# Designing a nanobody against a stress-response A/B barrel protein

The target is a eukaryotic protein containing a stress-response A/B barrel domain.

Target sequence: MAIRHVVMFQFVETATATQRQAVRDGLRALKARIPEIKAIQCNHDAGLQPTGNFDFCATVDFESINDYKVYQTHADHQQLIAEAIKPILKARAAVQFELE

Starting nanobody: QVKLQESGGGLVQPGGSLRLSCASSVPRFGVLDMGWYRQAPGKQRELVAGIFEFGMFLYADSVKGRFTISRDDAKNTVFLQMNSLTTEDTAVYYCNALVGEGPAQLDYWGQGTQVTVSS

A model of the two together, with the target as the first chain:
Amino acid sequence: MAIRHVVMFQFVETATATQRQAVRDGLRALKARIPEIKAIQCNHDAGLQPTGNFDFCATVDFESINDYKVYQTHADHQQLIAEAIKPILKARAAVQFELE
Amino acid sequence: QVKLQESGGGLVQPGGSLRLSCASSVPRFGVLDMGWYRQAPGKQRELVAGIFEFGMFLYADSVKGRFTISRDDAKNTVFLQMNSLTTEDTAVYYCNALVGEGPAQLDYWGQGTQVTVSS
């Protein structure tokens, strides 16, 4: 059963452009390090709405629930969360759903 | 409301030890991760040690072998044992927790406790 994981971040106002970019670069780099990732897209909010949006979104696709679970506990993913995301995180929201 | 209260900071000589604690007003089941970050003047806030989702313990490379994070689940308290301190450990130490309730998870920070390592 293929799974799409969607996560959104709101960053603290003091987050610098460099810190925000490190989140994007770090997530994209996981593709090469975690073979269970079948696809990943992530970027900053495009600024099309003046208020109310989250600042960042990532979508990550997996071929199975087990592959998703491997991603969740993967050391490189957890390191990125702890060192790049958490220092500037204000809020997180996520959903996972079956593809097709 | 969620409150995180740090204690145990202070002035210590190089090579000394300190033990920080952080008490949370949120029940253990509501806490997704909990840990310590630090910020020295003119620097960005950086990871020190954390207990993350799925039982993952993470430490910054600069503190491995010297610092130990632990948790008292009965009291919703995390501790940071800091040994072999150097002047490079001087910073404000912040307790942090990600708390989940409903569709979003919110990140909380304590007010910080100063650690100063000076001879």

The site spans a helical surface (Q72, T73, Q78, A82, E83, K86), a loop (P87, L89) and a strand (K90 to A93). The nanobody meets it with framework residues and all three CDR loops. Residues are numbered sequentially along each chain, not by an antibody scheme.

All structures and outcomes here are computed predictions, and none comes from a laboratory measurement. Each candidate carries substitutions in the nanobody and is compared with the baseline, the best design up to that point.

## Contacts with target R92 and Q78

The first candidate is Q105D, in CDR3. The original glutamine hydrogen-bonds to target R92, and their backbones pair as well. Predicted affinity rises, and Q105D enters the baseline. The aspartate keeps the backbone pairing and forms a salt bridge with R92, so the gain probably comes from giving the arginine an oppositely charged partner.

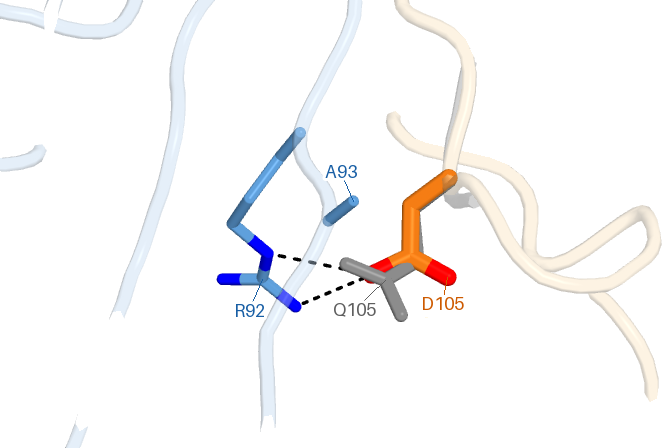
Q105D beside target R92 and A93, with the old side chain in gray, the new one in orange and target residues in blue. Throughout, dashed lines are the polar contacts of just the one model drawn; some don't hold up in repeat predictions, and the text doesn't count them.

L58A shortens a CDR2 leucine that rests against target Q78. The modelled interaction gets much weaker. Alanine only grazes target A82 and no longer packs against Q78, which suggests that the leucine's nonpolar bulk is needed to cover this part of the helix.

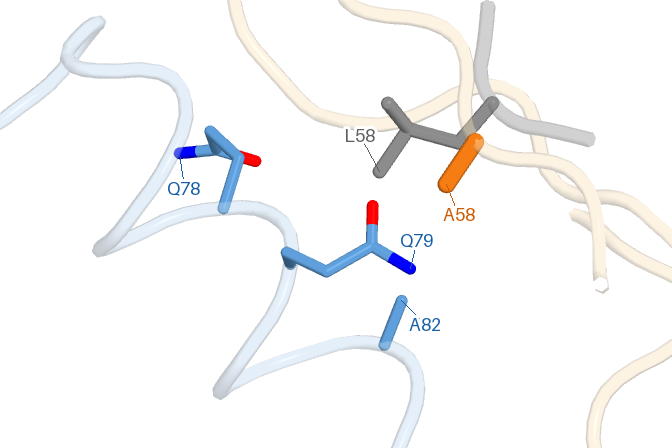
L58A with target Q78, Q79 and A82.

Also in CDR2, E53D shortens a glutamate that forms a salt bridge with target R92. This candidate is predicted to bind far worse. The aspartate loses the bridge and merely brushes target Q78, while nanobody D33 loses its packing against target K86. The charge is unchanged, but a side chain shorter by one methylene apparently cannot deliver it to the arginine.

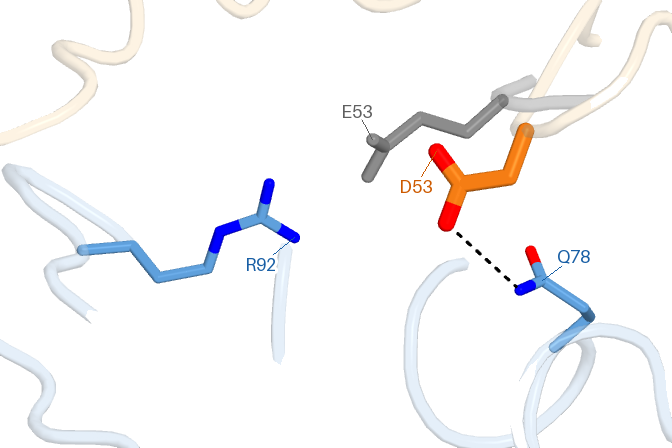
E53D with target Q78 and R92.

## Around target K86 and the neighboring strand

N96W puts tryptophan in place of a CDR3 asparagine that hydrogen-bonds to target K86. By the model, the candidate is much less likely to bind. No reliable pose emerges, so its contacts are unknown. A large ring may simply not fit where a small amide meets the lysine.

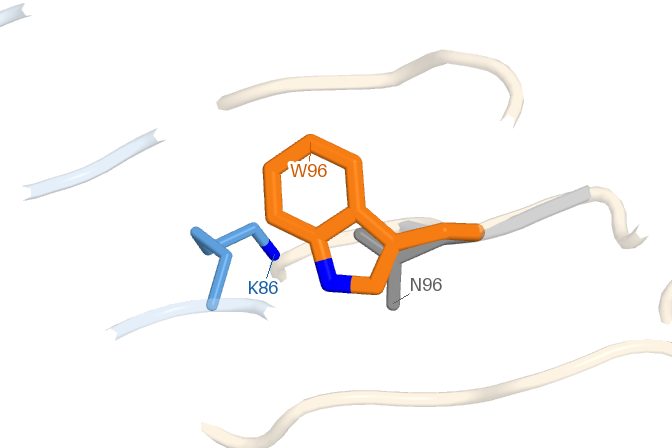
N96W laid onto the baseline pose, beside target K86.

D105S replaces the aspartate that pairs with target R92 through both its backbone and a salt bridge. Predicted affinity falls. Serine preserves the backbone hydrogen bond but not the bridge. Together with Q105D, this points to negative charge as the useful feature of this side chain.

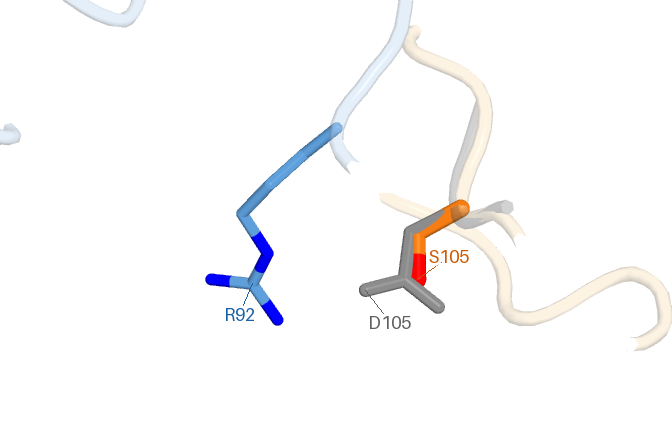
D105S beside target R92.

F52W enlarges a CDR2 phenylalanine that lies against target A82 and K86. The substitution is predicted to weaken binding. Tryptophan touches the same residues, but packing is lost nearby: nanobody D33 against target K86, L47 against target E83, and L58 against target Q78. The larger ring seems to hold its neighbors away from the helix.

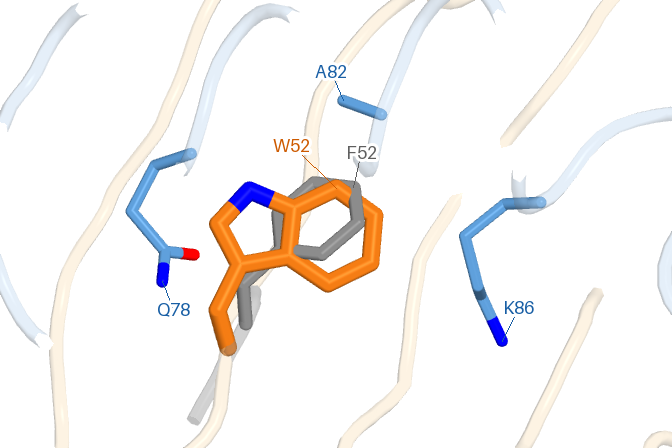
F52W with target Q78, A82 and K86.

L58N+A104Y changes the leucine that covers target Q78 and a CDR3 alanine in faint contact with target R92 and A93. Predicted affinity drops sharply, and the model cannot place the nanobody with confidence. Losing the leucine would be costly if L58A is a guide, but the bulky tyrosine could also contribute, and the effects cannot be separated.

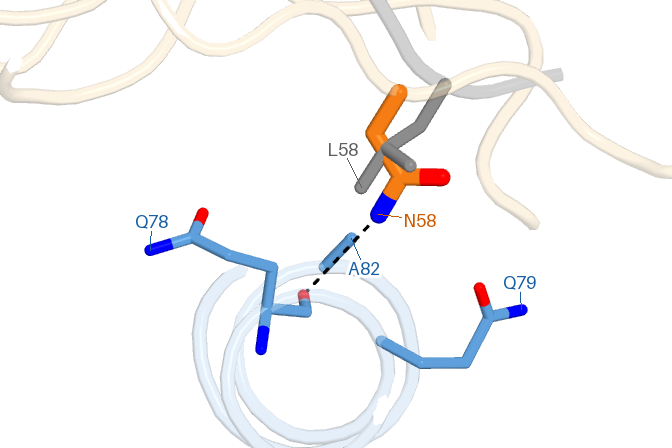
The L58N substitution with target Q78, Q79 and A82.

In D33W+A97D, the CDR1 aspartate being replaced packs against target K86 and forms a salt bridge with it, while the CDR3 alanine scarcely reaches that lysine. The pair is predicted to bind far worse and yields no dependable pose. Removing the bridge, adding a large ring and placing a carboxylate in a possibly sheltered spot are all plausible causes.

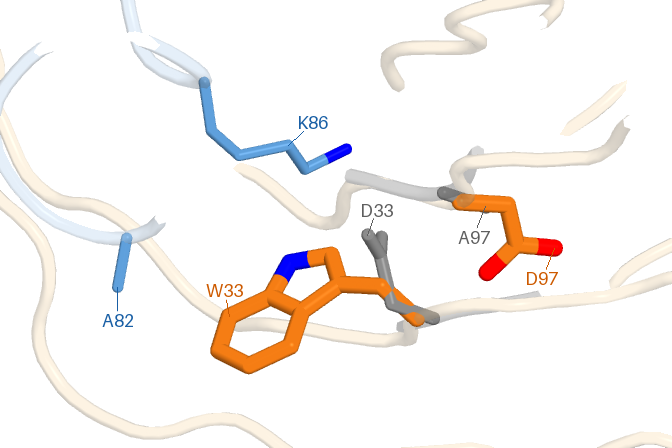
D33W+A97D laid onto the baseline pose, near target A82 and K86.

D107S alters a CDR3 aspartate that forms a salt bridge with target K86, packs against target L89 and K90, and pairs with the K90 backbone. The modelled interaction gets stronger, and D107S joins Q105D in the baseline. Serine keeps the packing and pairing and adds a hydrogen bond to the L89 backbone. Its own bridge is gone, and nanobody D33 packs less closely against K86 while still bridging to it. With the lysine already served by D33, a small hydroxyl may suit this spot better than another buried charge.

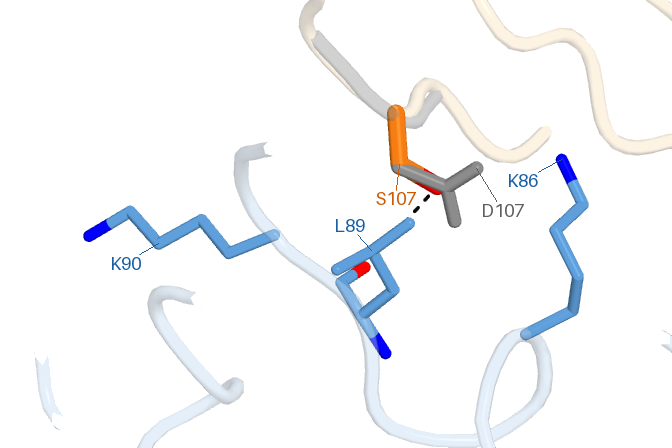
D107S with target K86, L89 and K90.

## CDR3 along the strand and CDR2 on the helix

A104I enlarges the alanine that lightly touches target R92 and A93. The candidate is much less likely to bind, by the model, and has no trustworthy pose. Contacts therefore offer no explanation, although isoleucine branches close to the backbone and might crowd the strand or distort the loop.

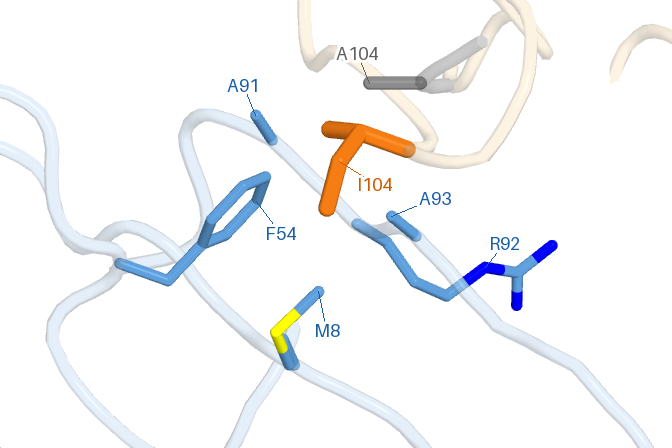
A104I laid onto the baseline pose, with target M8, F54, A91, R92 and A93.

M56S+N96L replaces a CDR2 methionine that packs against target Q78 and the asparagine that hydrogen-bonds to target K86. Predicted affinity falls steeply. The serine hydrogen-bonds to Q78, whereas the leucine can only lean on K86. Nanobody F52 also loses its packing against K86, and S107 its packing against target L89. Exchanging packing for polarity at one site and the reverse at the other appears to suit the surface poorly, though neither substitution can be blamed alone.

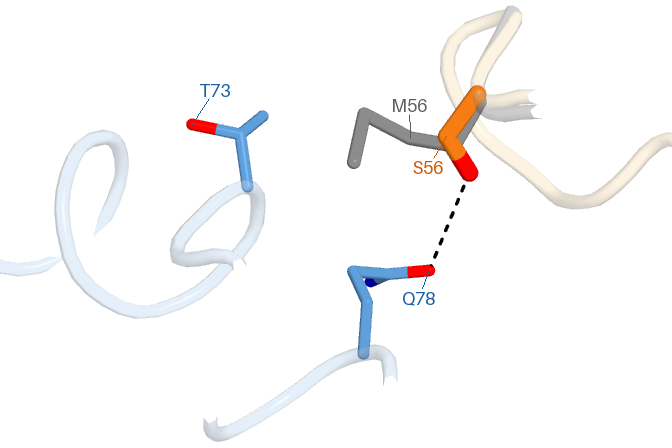
The M56S substitution with target T73 and Q78.

M56I+A104M changes the same methionine on target Q78, along with the alanine at the edge of target R92 and A93. This combination is predicted to bind better, and both substitutions pass into the baseline. The isoleucine packs against target T73 as well as Q78, and the new methionine reaches the target's F54. Being unbranched and flexible, methionine may find room that isoleucine or tyrosine at 104 cannot. Either new contact, or both, could account for the gain.

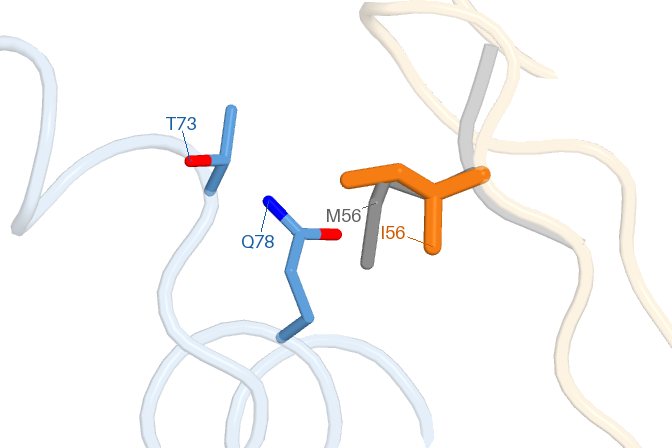
The M56I substitution with target T73 and Q78.

## The K86 loop region and the T73 patch

S107R replaces the serine that hydrogen-bonds to the backbones of target L89 and K90 and packs against both. The modelled interaction becomes much weaker. Arginine retains the K90 backbone pairing and packs against target K86 and L89, but brings its positive charge close to that of K86. Nanobody N96 loses its hydrogen bond to K86, and L47 its packing against target E83. Charge repulsion and extra bulk are the likely causes.

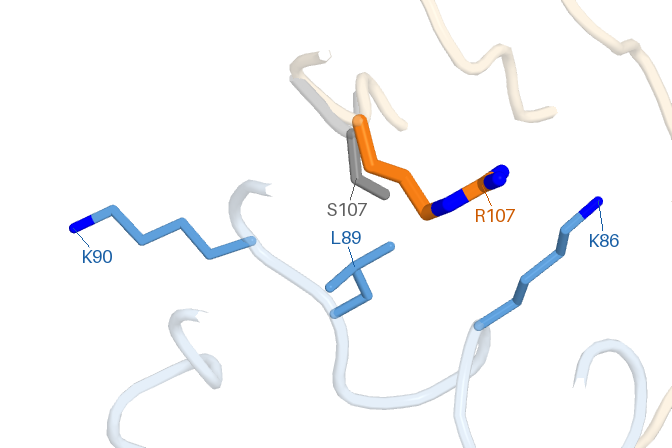
S107R with target K86, L89 and K90.

D33K reverses the charge of the aspartate that bridges to target K86. The substitution is predicted to weaken binding greatly, and no convincing pose is found. Presumably an attraction at the center of the interface has turned into repulsion between lysines.

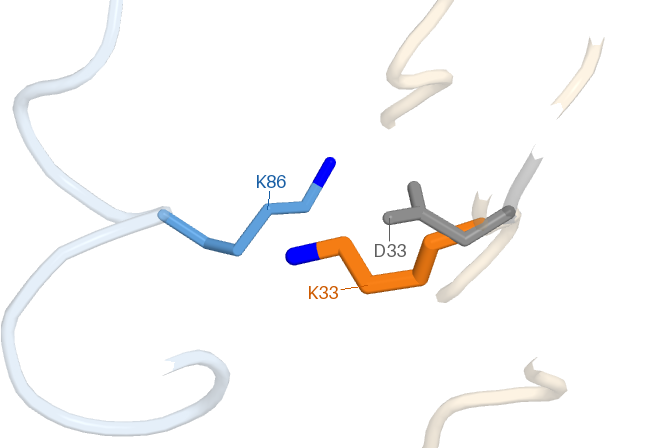
D33K laid onto the baseline pose, beside target K86.

S107K places lysine where serine lies along target L89 and K90. Predicted affinity falls by a large margin. The lysine maintains the packing and the K90 pairing, and it hydrogen-bonds to the backbone of target K86 instead of L89. Yet, as with arginine, nanobody N96 loses its bond to K86 and L47 comes away from target E83. A long, positive side chain here seems to disturb the surrounding contacts.

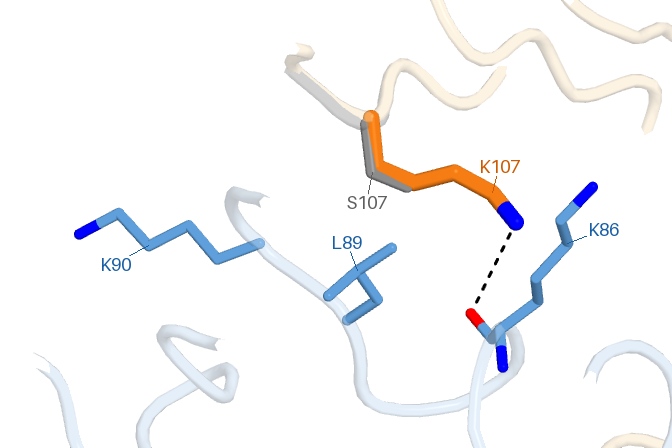
S107K with target K86, L89 and K90.

I56D+P103I replaces the isoleucine covering target T73 and Q78 and a CDR3 proline that just reaches target A93. The candidate is predicted to bind worse. Aspartate makes only glancing contact with T73, the new isoleucine remains marginal at A93, and nanobody F52 loses its packing against target K86. Lost nonpolar cover at 56 is a reasonable explanation, but removing the proline may also loosen CDR3.

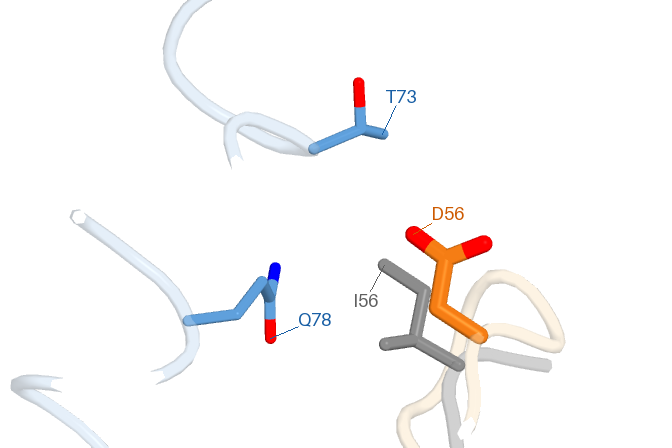
The I56D substitution with target T73 and Q78.

## What the target asks of a binder

The best design is M56I+A104M+Q105D+D107S. It is predicted to bind far better than the starting nanobody, and its interface is modelled with confidence.

Final sequence: QVKLQESGGGLVQPGGSLRLSCASSVPRFGVLDMGWYRQAPGKQRELVAGIFEFGIFLYADSVKGRFTISRDDAKNTVFLQMNSLTTEDTAVYYCNALVGEGPMDLSYWGQGTQVTVSS

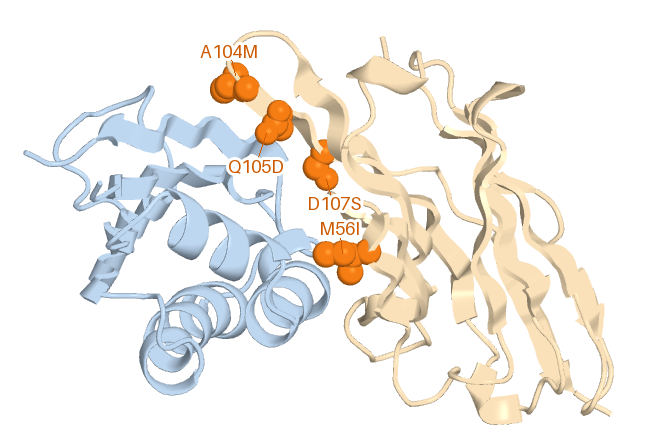
The final complex, with the target in pale blue, the nanobody in pale orange and side chains that differ from the start as orange spheres.

The predictions favor well-placed partners for the target's positive residues. Target R92 is best met by aspartate at nanobody position 105 and the longer glutamate at 53. Target K86 favors aspartate at 33 and a small polar asparagine at 96. At 107, serine is preferred, hydrogen-bonding to the target backbone while CDR3 pairs with the strand at K90 and R92.

On the helical surface, the model favors nonpolar side chains of fitting size: phenylalanine at 52 and leucine at 58. Isoleucine at 56 and methionine at 104 are favored as a pair. Nanobody Y37, L47, F54, L106 and W109 also pack against the target, but are never varied.

The predictions argue against positive charge at 33 or 107, shorter side chains at 53 or 58, tryptophan at 52 or 96, and isoleucine at 104. Polar residues at 56 also fare poorly, though only in combination with other substitutions.